# Minibinder against a Gammaproteobacterial sigma subunit

## The two chains

The target is an RNA polymerase sigma subunit from Gammaproteobacteria, possibly one domain of it. Sigma subunits direct RNA polymerase to promoters. The binder is a 65-residue minibinder made of three helices.

Target sequence: MKIEQVEVLVLAAQEGKRDALELLYRHFFTPMKRYALIRVHQTTTAEDLVQNVWLKVGRRLQFMQDVRVFRSWLYKALRWEIIDWARQQRNANFEELNESSLFTEDLRPEVLDVAPLLAGLKPNEREVIELFYLSELSVNETALVLSIAPGTVKSRLHSAREELRHRYLNEGDKP

Starting binder, the first template: SPQKPLSKKFVRKLRKALVELAKEASKSEEGREKLETFKETLFEWFGGEQRERIKEIIKEIEARF

Structure prediction before any mutation:
Amino acid sequence: MKIEQVEVLVLAAQEGKRDALELLYRHFFTPMKRYALIRVHQTTTAEDLVQNVWLKVGRRLQFMQDVRVFRSWLYKALRWEIIDWARQQRNANFEELNESSLFTEDLRPEVLDVAPLLAGLKPNEREVIELFYLSELSVNETALVLSIAPGTVKSRLHSAREELRHRYLNEGDKP
Amino acid sequence: SPQKPLSKKFVRKLRKALVELAKEASKSEEGREKLETFKETLFEWFGGEQRERIKEIIKEIEARF
């Protein structure tokens, strides 16, 4: 589903077409679960965090003036659900919370289809790859999710592509 | 009951979505199925004058491809 169709469905949902919201949920559930699973490493937890976001979507749509931000809002809200979950886990286990470690630590590759390809990237480069390529967000949407400049997104994507190309060429050229 | 006209914002976004779907439809059978499914969904949601307006927009867009 392309962004143009997403925006039509969002507008329809704002006008009370209830099936539009269900179509949006069905479309975004899997990529949002994948994004969460990379960070929480537990399928049931990832699903619950995505569902928590979607419990809030109806209220958010009442106030969303620019439907172009819908995908950014979904992933930003999910990012906050993950942060809140991690704080509860660390507080319950008497550990200090480190927000940058939640989104910058290396993840176990075996939980994801593409995780081995991404394991060698710096965590901040991996996050822009995940949003841009796996979640199919634009540079501007990715920038909104991460609260960084679009230029920073572009430079991180460039660095990530160079690292992936370097790894592929080295592995392919070895005797 | 009488239905309000489709908003200018909705019509603008609808035209953009239909252009992209029509491009996909010209390239593959899967793209054609996506376009037809999208049309069916619109016709389920919108009736009367709103549906007639949507049919006009679809006709205009498809004539370009």

Structures and effects alike are computed, not measured: each effect comes from comparing how a structure prediction model scores the interface before and after a change. Whether any of these designs binds is unknown.

## The site

The target offers a mostly helical surface of two characters. One is acidic, with E4, E7, E15 and D19. The other is greasy, with V8, L9, L11, A12, A20 and L23. Loop residues K2, K17 and Q65 lie around it.

In the starting model, binder helix 1 runs along target E4, Q5, E7, V8 and L11. On binder helix 2, F38 meets target V8, and W45 covers a wide patch from target L9 to L23. Binder F46, in the loop after helix 2, rests on target K17. Binder helix 3 makes no contact. Each mutant below is compared with the template, the best design so far.

## Helix 1 and the loop after helix 2

The first mutant carries K13A and K16A, both on binder helix 1. The pair is favored by the calculation and becomes the new template. Before the change, K13 packs against target E7 and L11 and forms a salt bridge with E7, but it also sits near target R68, another positive charge. A13 keeps only the contact with E7. At position 16, lysine and alanine both touch target E4. Binder K9 also loses its contact with target L11. Relief from the repulsion near R68 may outweigh the lost salt bridge, though the two substitutions are not separated.

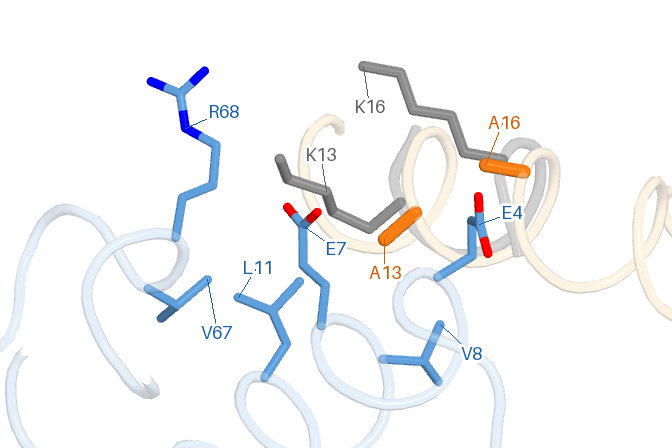
K13A beside target E4, E7, V8, L11, V67 and R68, with the old side chain in gray, the new one in orange and the target in blue. Each close-up shows one of several predicted models, with close polar atoms joined by dashes; the text goes by what most predictions agree on, which may be fewer bonds.

The next mutant carries F46Y, in the loop after binder helix 2. It is expected to enhance affinity, and Y46 joins the template. F46 packs on target K17. Y46 keeps that contact and adds a hydrogen bond to target E15. The likely gain is the hydroxyl group, which gives the ring a polar partner on an acidic part of the surface.

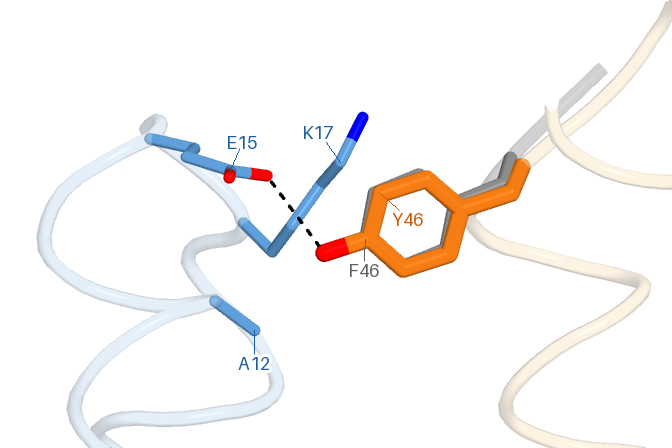
F46Y beside target A12, E15 and K17.

F10G and A16S come next, together on binder helix 1. This mutant is strongly disfavored, so the template stays as it is. F10 packs on target V8 and L11, whereas G10 has no side chain and only grazes L11. S16 still touches target E4, as A16 does. Elsewhere, binder E24 gains a contact with target K2 and binder W45 a hydrogen bond to target D19, but neither makes up the deficit. Loss of the greasy ring is the likelier cause, although the pair leaves a share for A16S open.

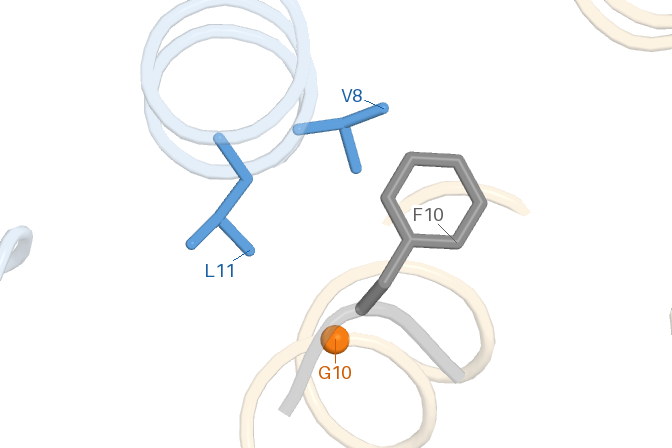
F10G beside target V8 and L11.

## W45 and the outer face of helix 3

The next mutant carries W45I, near the end of binder helix 2. The calculation sees no real difference, and W45 stays in the template. W45 spreads over target L9, A12, K17, D19, A20 and L23, and its backbone hydrogen-bonds to K17. I45 gives up L9, A12 and that hydrogen bond but holds on to the rest. Other contacts shift too: binder K9 reaches target L11 and Y46 reaches A12, while F10 leaves L11 and A16 leaves E4. Perhaps isoleucine is greasy enough to cover the core of the patch, but the contacts do not fully account for so even a result.

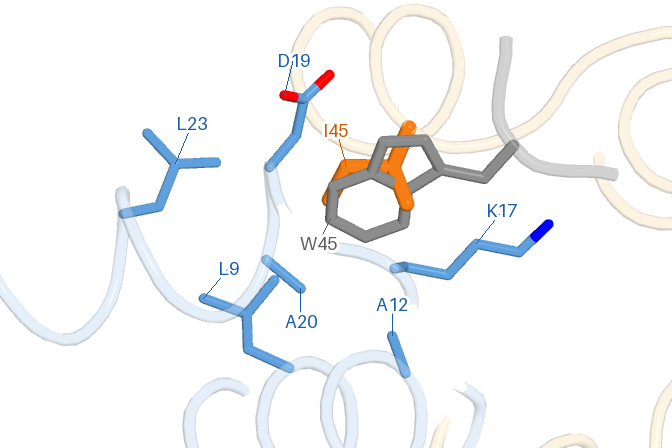
W45I beside target L9, A12, K17, D19, A20 and L23.

K59A, on binder helix 3, is neutral in the calculation and is not carried forward. Neither the lysine nor the alanine has a steady contact with the target. With the side chain away from the interface, little change is to be expected.

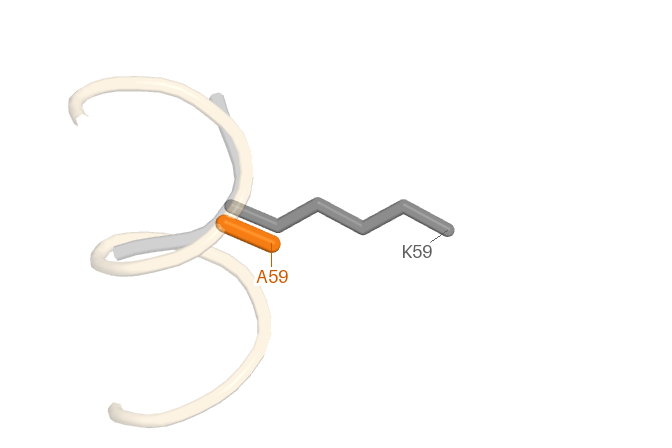
K59A on binder helix 3, with no target residue close enough to be drawn.

The next mutant carries Q50R, near the start of binder helix 3. Its predicted effect on affinity is negligible, and the template keeps Q50. The glutamine has no steady contact with the target. The arginine forms a salt bridge with target E15 but also comes near target K17, which carries the same charge. Attraction and repulsion may roughly cancel.

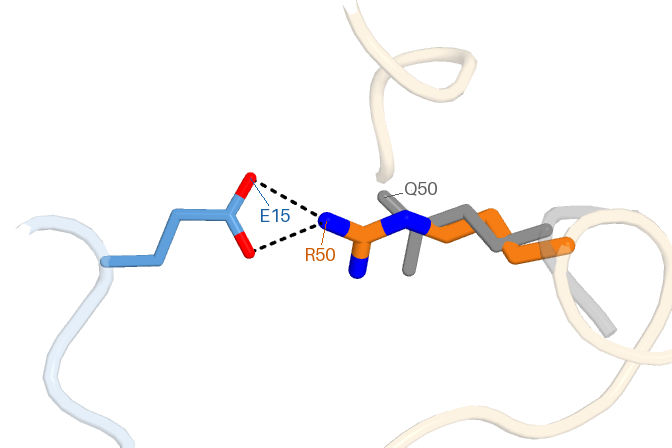
Q50R beside target E15.

## Position 46 and the middle of helix 1

The next mutant carries Y46N, in the loop after binder helix 2. It is expected to reduce affinity sharply, and Y46 remains. The tyrosine hydrogen-bonds to target E15 and packs on target K17; N46 has no steady contact with either. Binder F10 also loses its contact with target L11. Asparagine is polar but much smaller than tyrosine, and it has no ring to lay against K17, which probably explains the drop.

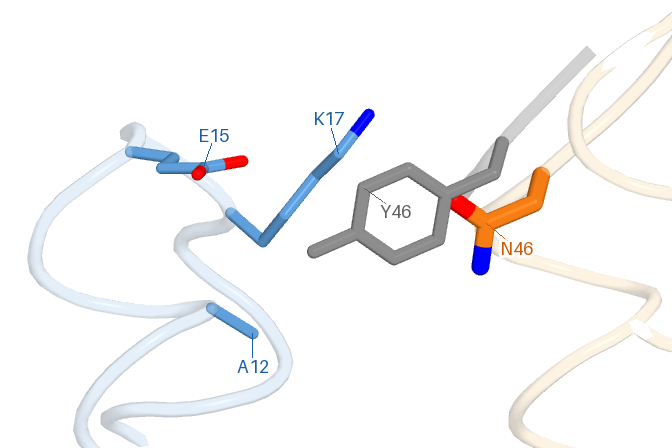
Y46N beside target A12, E15 and K17.

K9Q and L21I are combined in the next mutant, both on binder helix 1. The calculation disfavors the pair, plainly but not drastically, and neither is kept. The side chain of K9 hydrogen-bonds to the backbone of target Q65. Q9 loses that bond and packs on target L11 instead. Leucine and isoleucine at position 21 both pack on target Q5, and binder E24 gains a contact with target K2. The lost hydrogen bond is the clearest debit, but the mutant cannot show which substitution matters more.

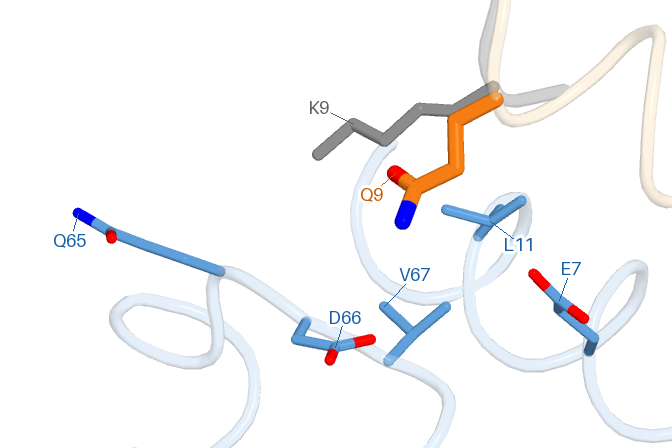
K9Q beside target E7, L11, Q65, D66 and V67.

## Helix 3 again, then helix 1 over E4 and Q5

I58A, on binder helix 3, leaves the predicted affinity about level, and the template is unchanged. Position 58 has no steady contact with the target before or after. The one shift is that binder F38 picks up target Q5. A residue this far from the target has little direct say in binding.

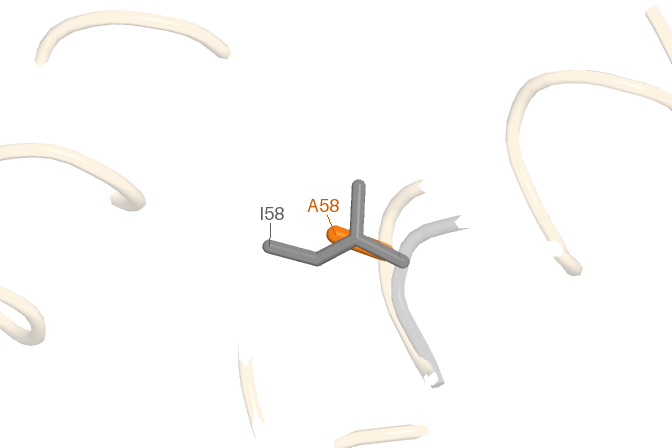
I58A on binder helix 3, with no target residue close enough to be drawn.

A16V and A17N sit side by side on binder helix 1 in the next mutant. Together they are heavily disfavored by the calculation, and both alanines stay. V16 still packs on target E4, as A16 does. N17 keeps the contacts of A17 with target E4 and Q5, and its side chain even hydrogen-bonds to the backbone of Q5. Binder L21 loses its contact with Q5. These contacts do not explain so large a drop. Added bulk is one possible reason, and it cannot be assigned to either position.

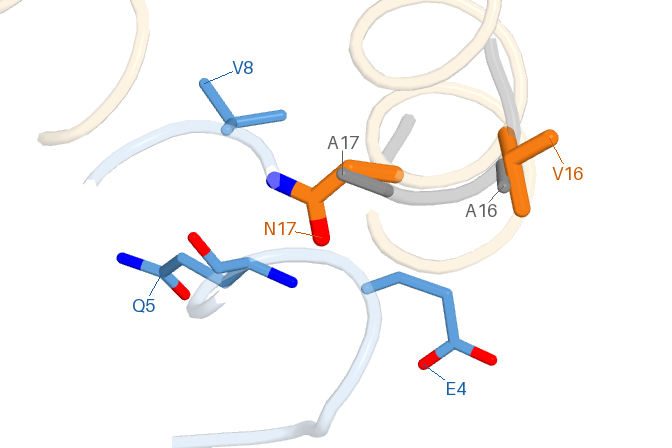
A17N and A16V beside target E4, Q5 and V8.

## The loop and helix 1, position by position

The next mutant carries Y46H. This is another strongly disfavored substitution, and the template keeps its tyrosine. Y46 bonds to target E15 and packs on target K17, while H46 has no steady contact with the target. Histidine has a ring too, but a smaller and more polar one, so being aromatic does not appear to be enough here.

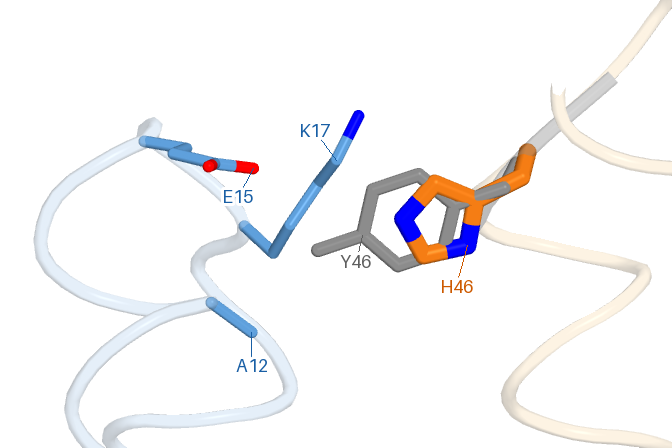
Y46H beside target A12, E15 and K17.

L14Y, on binder helix 1, makes no clear difference in the calculation, and L14 stays. The leucine only brushes target V8; the tyrosine packs on it, and binder F38 gains target Q5. Both side chains are largely greasy, which suits V8, but the extra contact brings no predicted benefit.

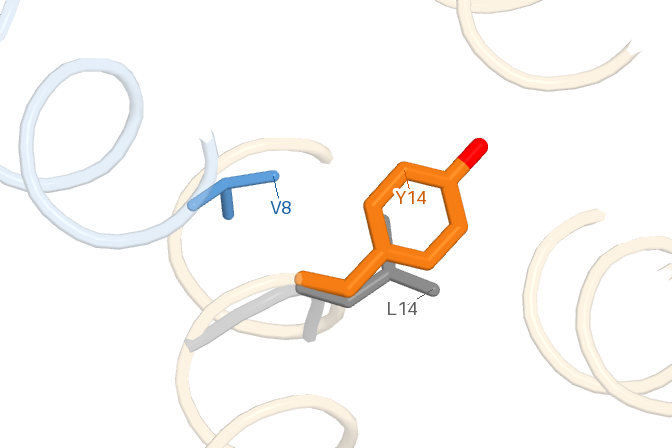
L14Y beside target V8.

F10V and Y46P form the next mutant, one on binder helix 1 and one in the loop. The pair is expected to reduce affinity by a wide margin, and the template is retained. In the template, F10 packs on target V8 and L11, and Y46 holds target E15 and K17. The model does not place either new side chain with confidence, so their contacts cannot be read. Both substitutions remove an aromatic ring, a plausible source of the loss, but their shares remain unknown.

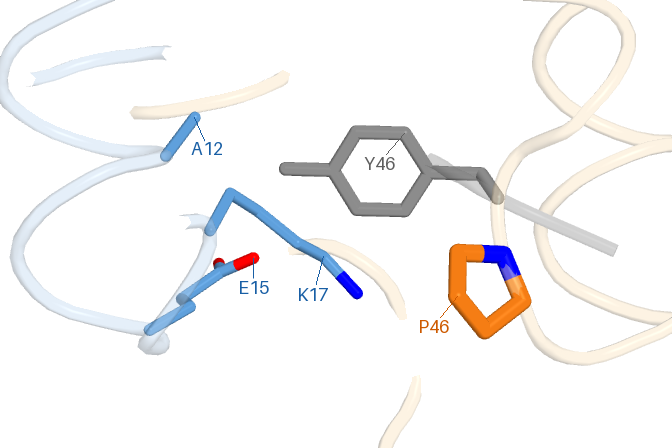
Y46P, laid onto the earlier design's pose, beside target A12, E15 and K17.

A13P and Y46R are paired in the next mutant. The calculation disfavors them strongly, and neither enters the template. P13 keeps the contacts of A13 with target E7 and V8. R46 trades the hydrogen bond to target E15 for a salt bridge and gives up the packing on target K17. Binder K9 loses its bond to the backbone of target Q65, and W45 loses target L23 while gaining a hydrogen bond to D19. Proline fits poorly inside a helix, which may contribute, but the pair does not divide the blame.

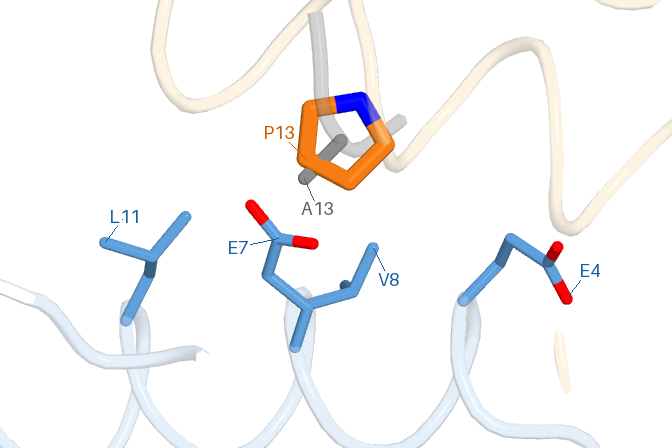
A13P beside target E4, E7, V8 and L11.

A17S, on binder helix 1, comes out even with the template, which keeps A17. Both residues pack on target E4 and Q5. Serine is nearly as small as alanine, so the fit probably changes little, and its hydroxyl group brings no predicted gain.

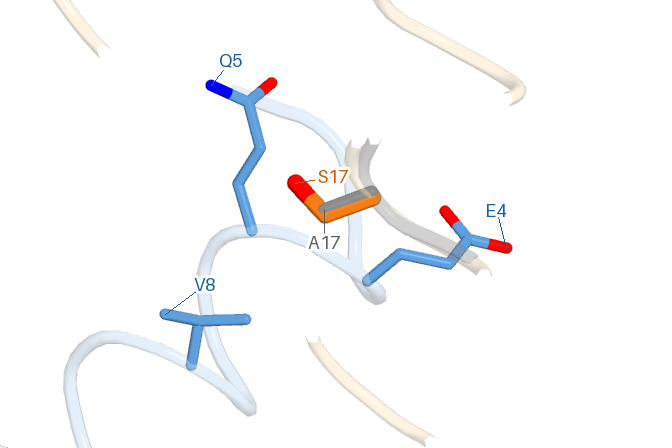
A17S beside target E4, Q5 and V8.

The next mutant carries Y46A. It is expected to weaken binding severely, and Y46 stays in place. A46 has neither the hydrogen bond to target E15 nor the packing on target K17. Neighboring W45 also loses its backbone hydrogen bond to K17 and its contacts with target D19 and L23. The short side chain leaves this corner uncovered, the probable reason for the drop.

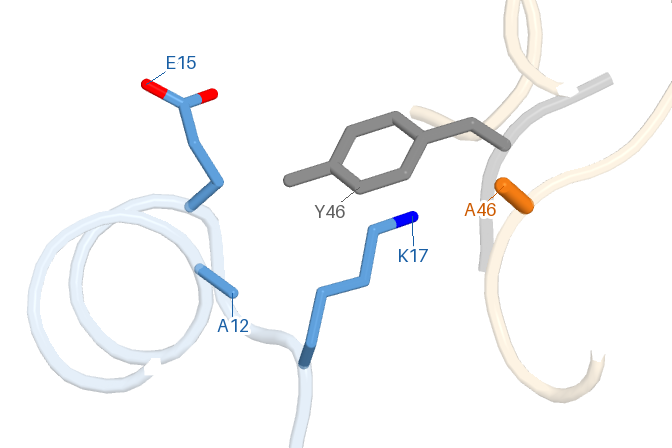
Y46A beside target A12, E15 and K17.

## The finished complex

The best design overall is the starting binder with K13A, K16A and F46Y. The calculation favors it over the start by a large margin, and its predicted interface is confident.

Final binder sequence: SPQKPLSKKFVRALRAALVELAKEASKSEEGREKLETFKETLFEWYGGEQRERIKEIIKEIEARF

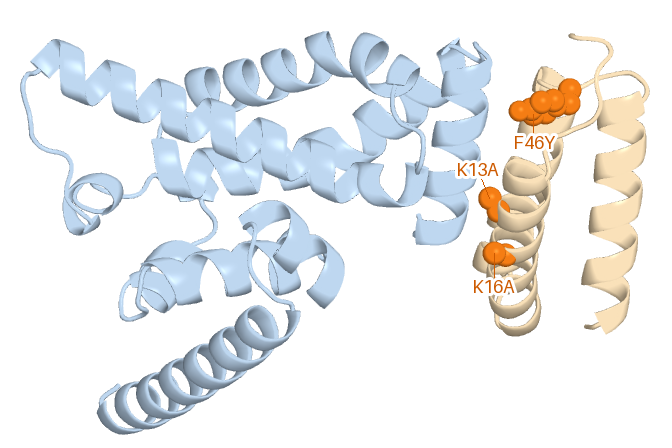
The whole final complex, with the target in pale blue, the binder in pale orange and the side chains that differ from the start as orange spheres.

## What this target wants from a binder

The predictions speak most clearly about binder position 46. They favor tyrosine, whose ring packs on target K17 while it hydrogen-bonds to E15. Phenylalanine is weaker, and asparagine, histidine and alanine each do badly on their own. Proline and arginine also fare badly, though only in pairs.

On binder helix 1, the predictions favor keeping a large aromatic at position 10, over target V8 and L11. Glycine and valine were both modelled only alongside other substitutions, so this advice is less certain. Small residues suit the stretch facing target E4, Q5 and E7: alanine at 13 and 16, and alanine or serine at 17. Proline at 13 and valine at 16 are best avoided, again on evidence from pairs. K9, with its bond to the backbone of Q65, is worth keeping for now.

At position 45, a large greasy side chain seems to be enough, since tryptophan and isoleucine come out level over target A20 and L23. Position 14 accepts leucine or tyrosine. Positions 50, 58 and 59 tolerate the changes modelled there, so they have room for other needs.

An acidic surface invites positive charge, yet salt bridges earn little here. The start loses one at K13 and the pair is still favored, R50 gains one without benefit, and R46 makes one in a poor mutant. The predictions favor close-fitting small residues and well-placed aromatics over added charge.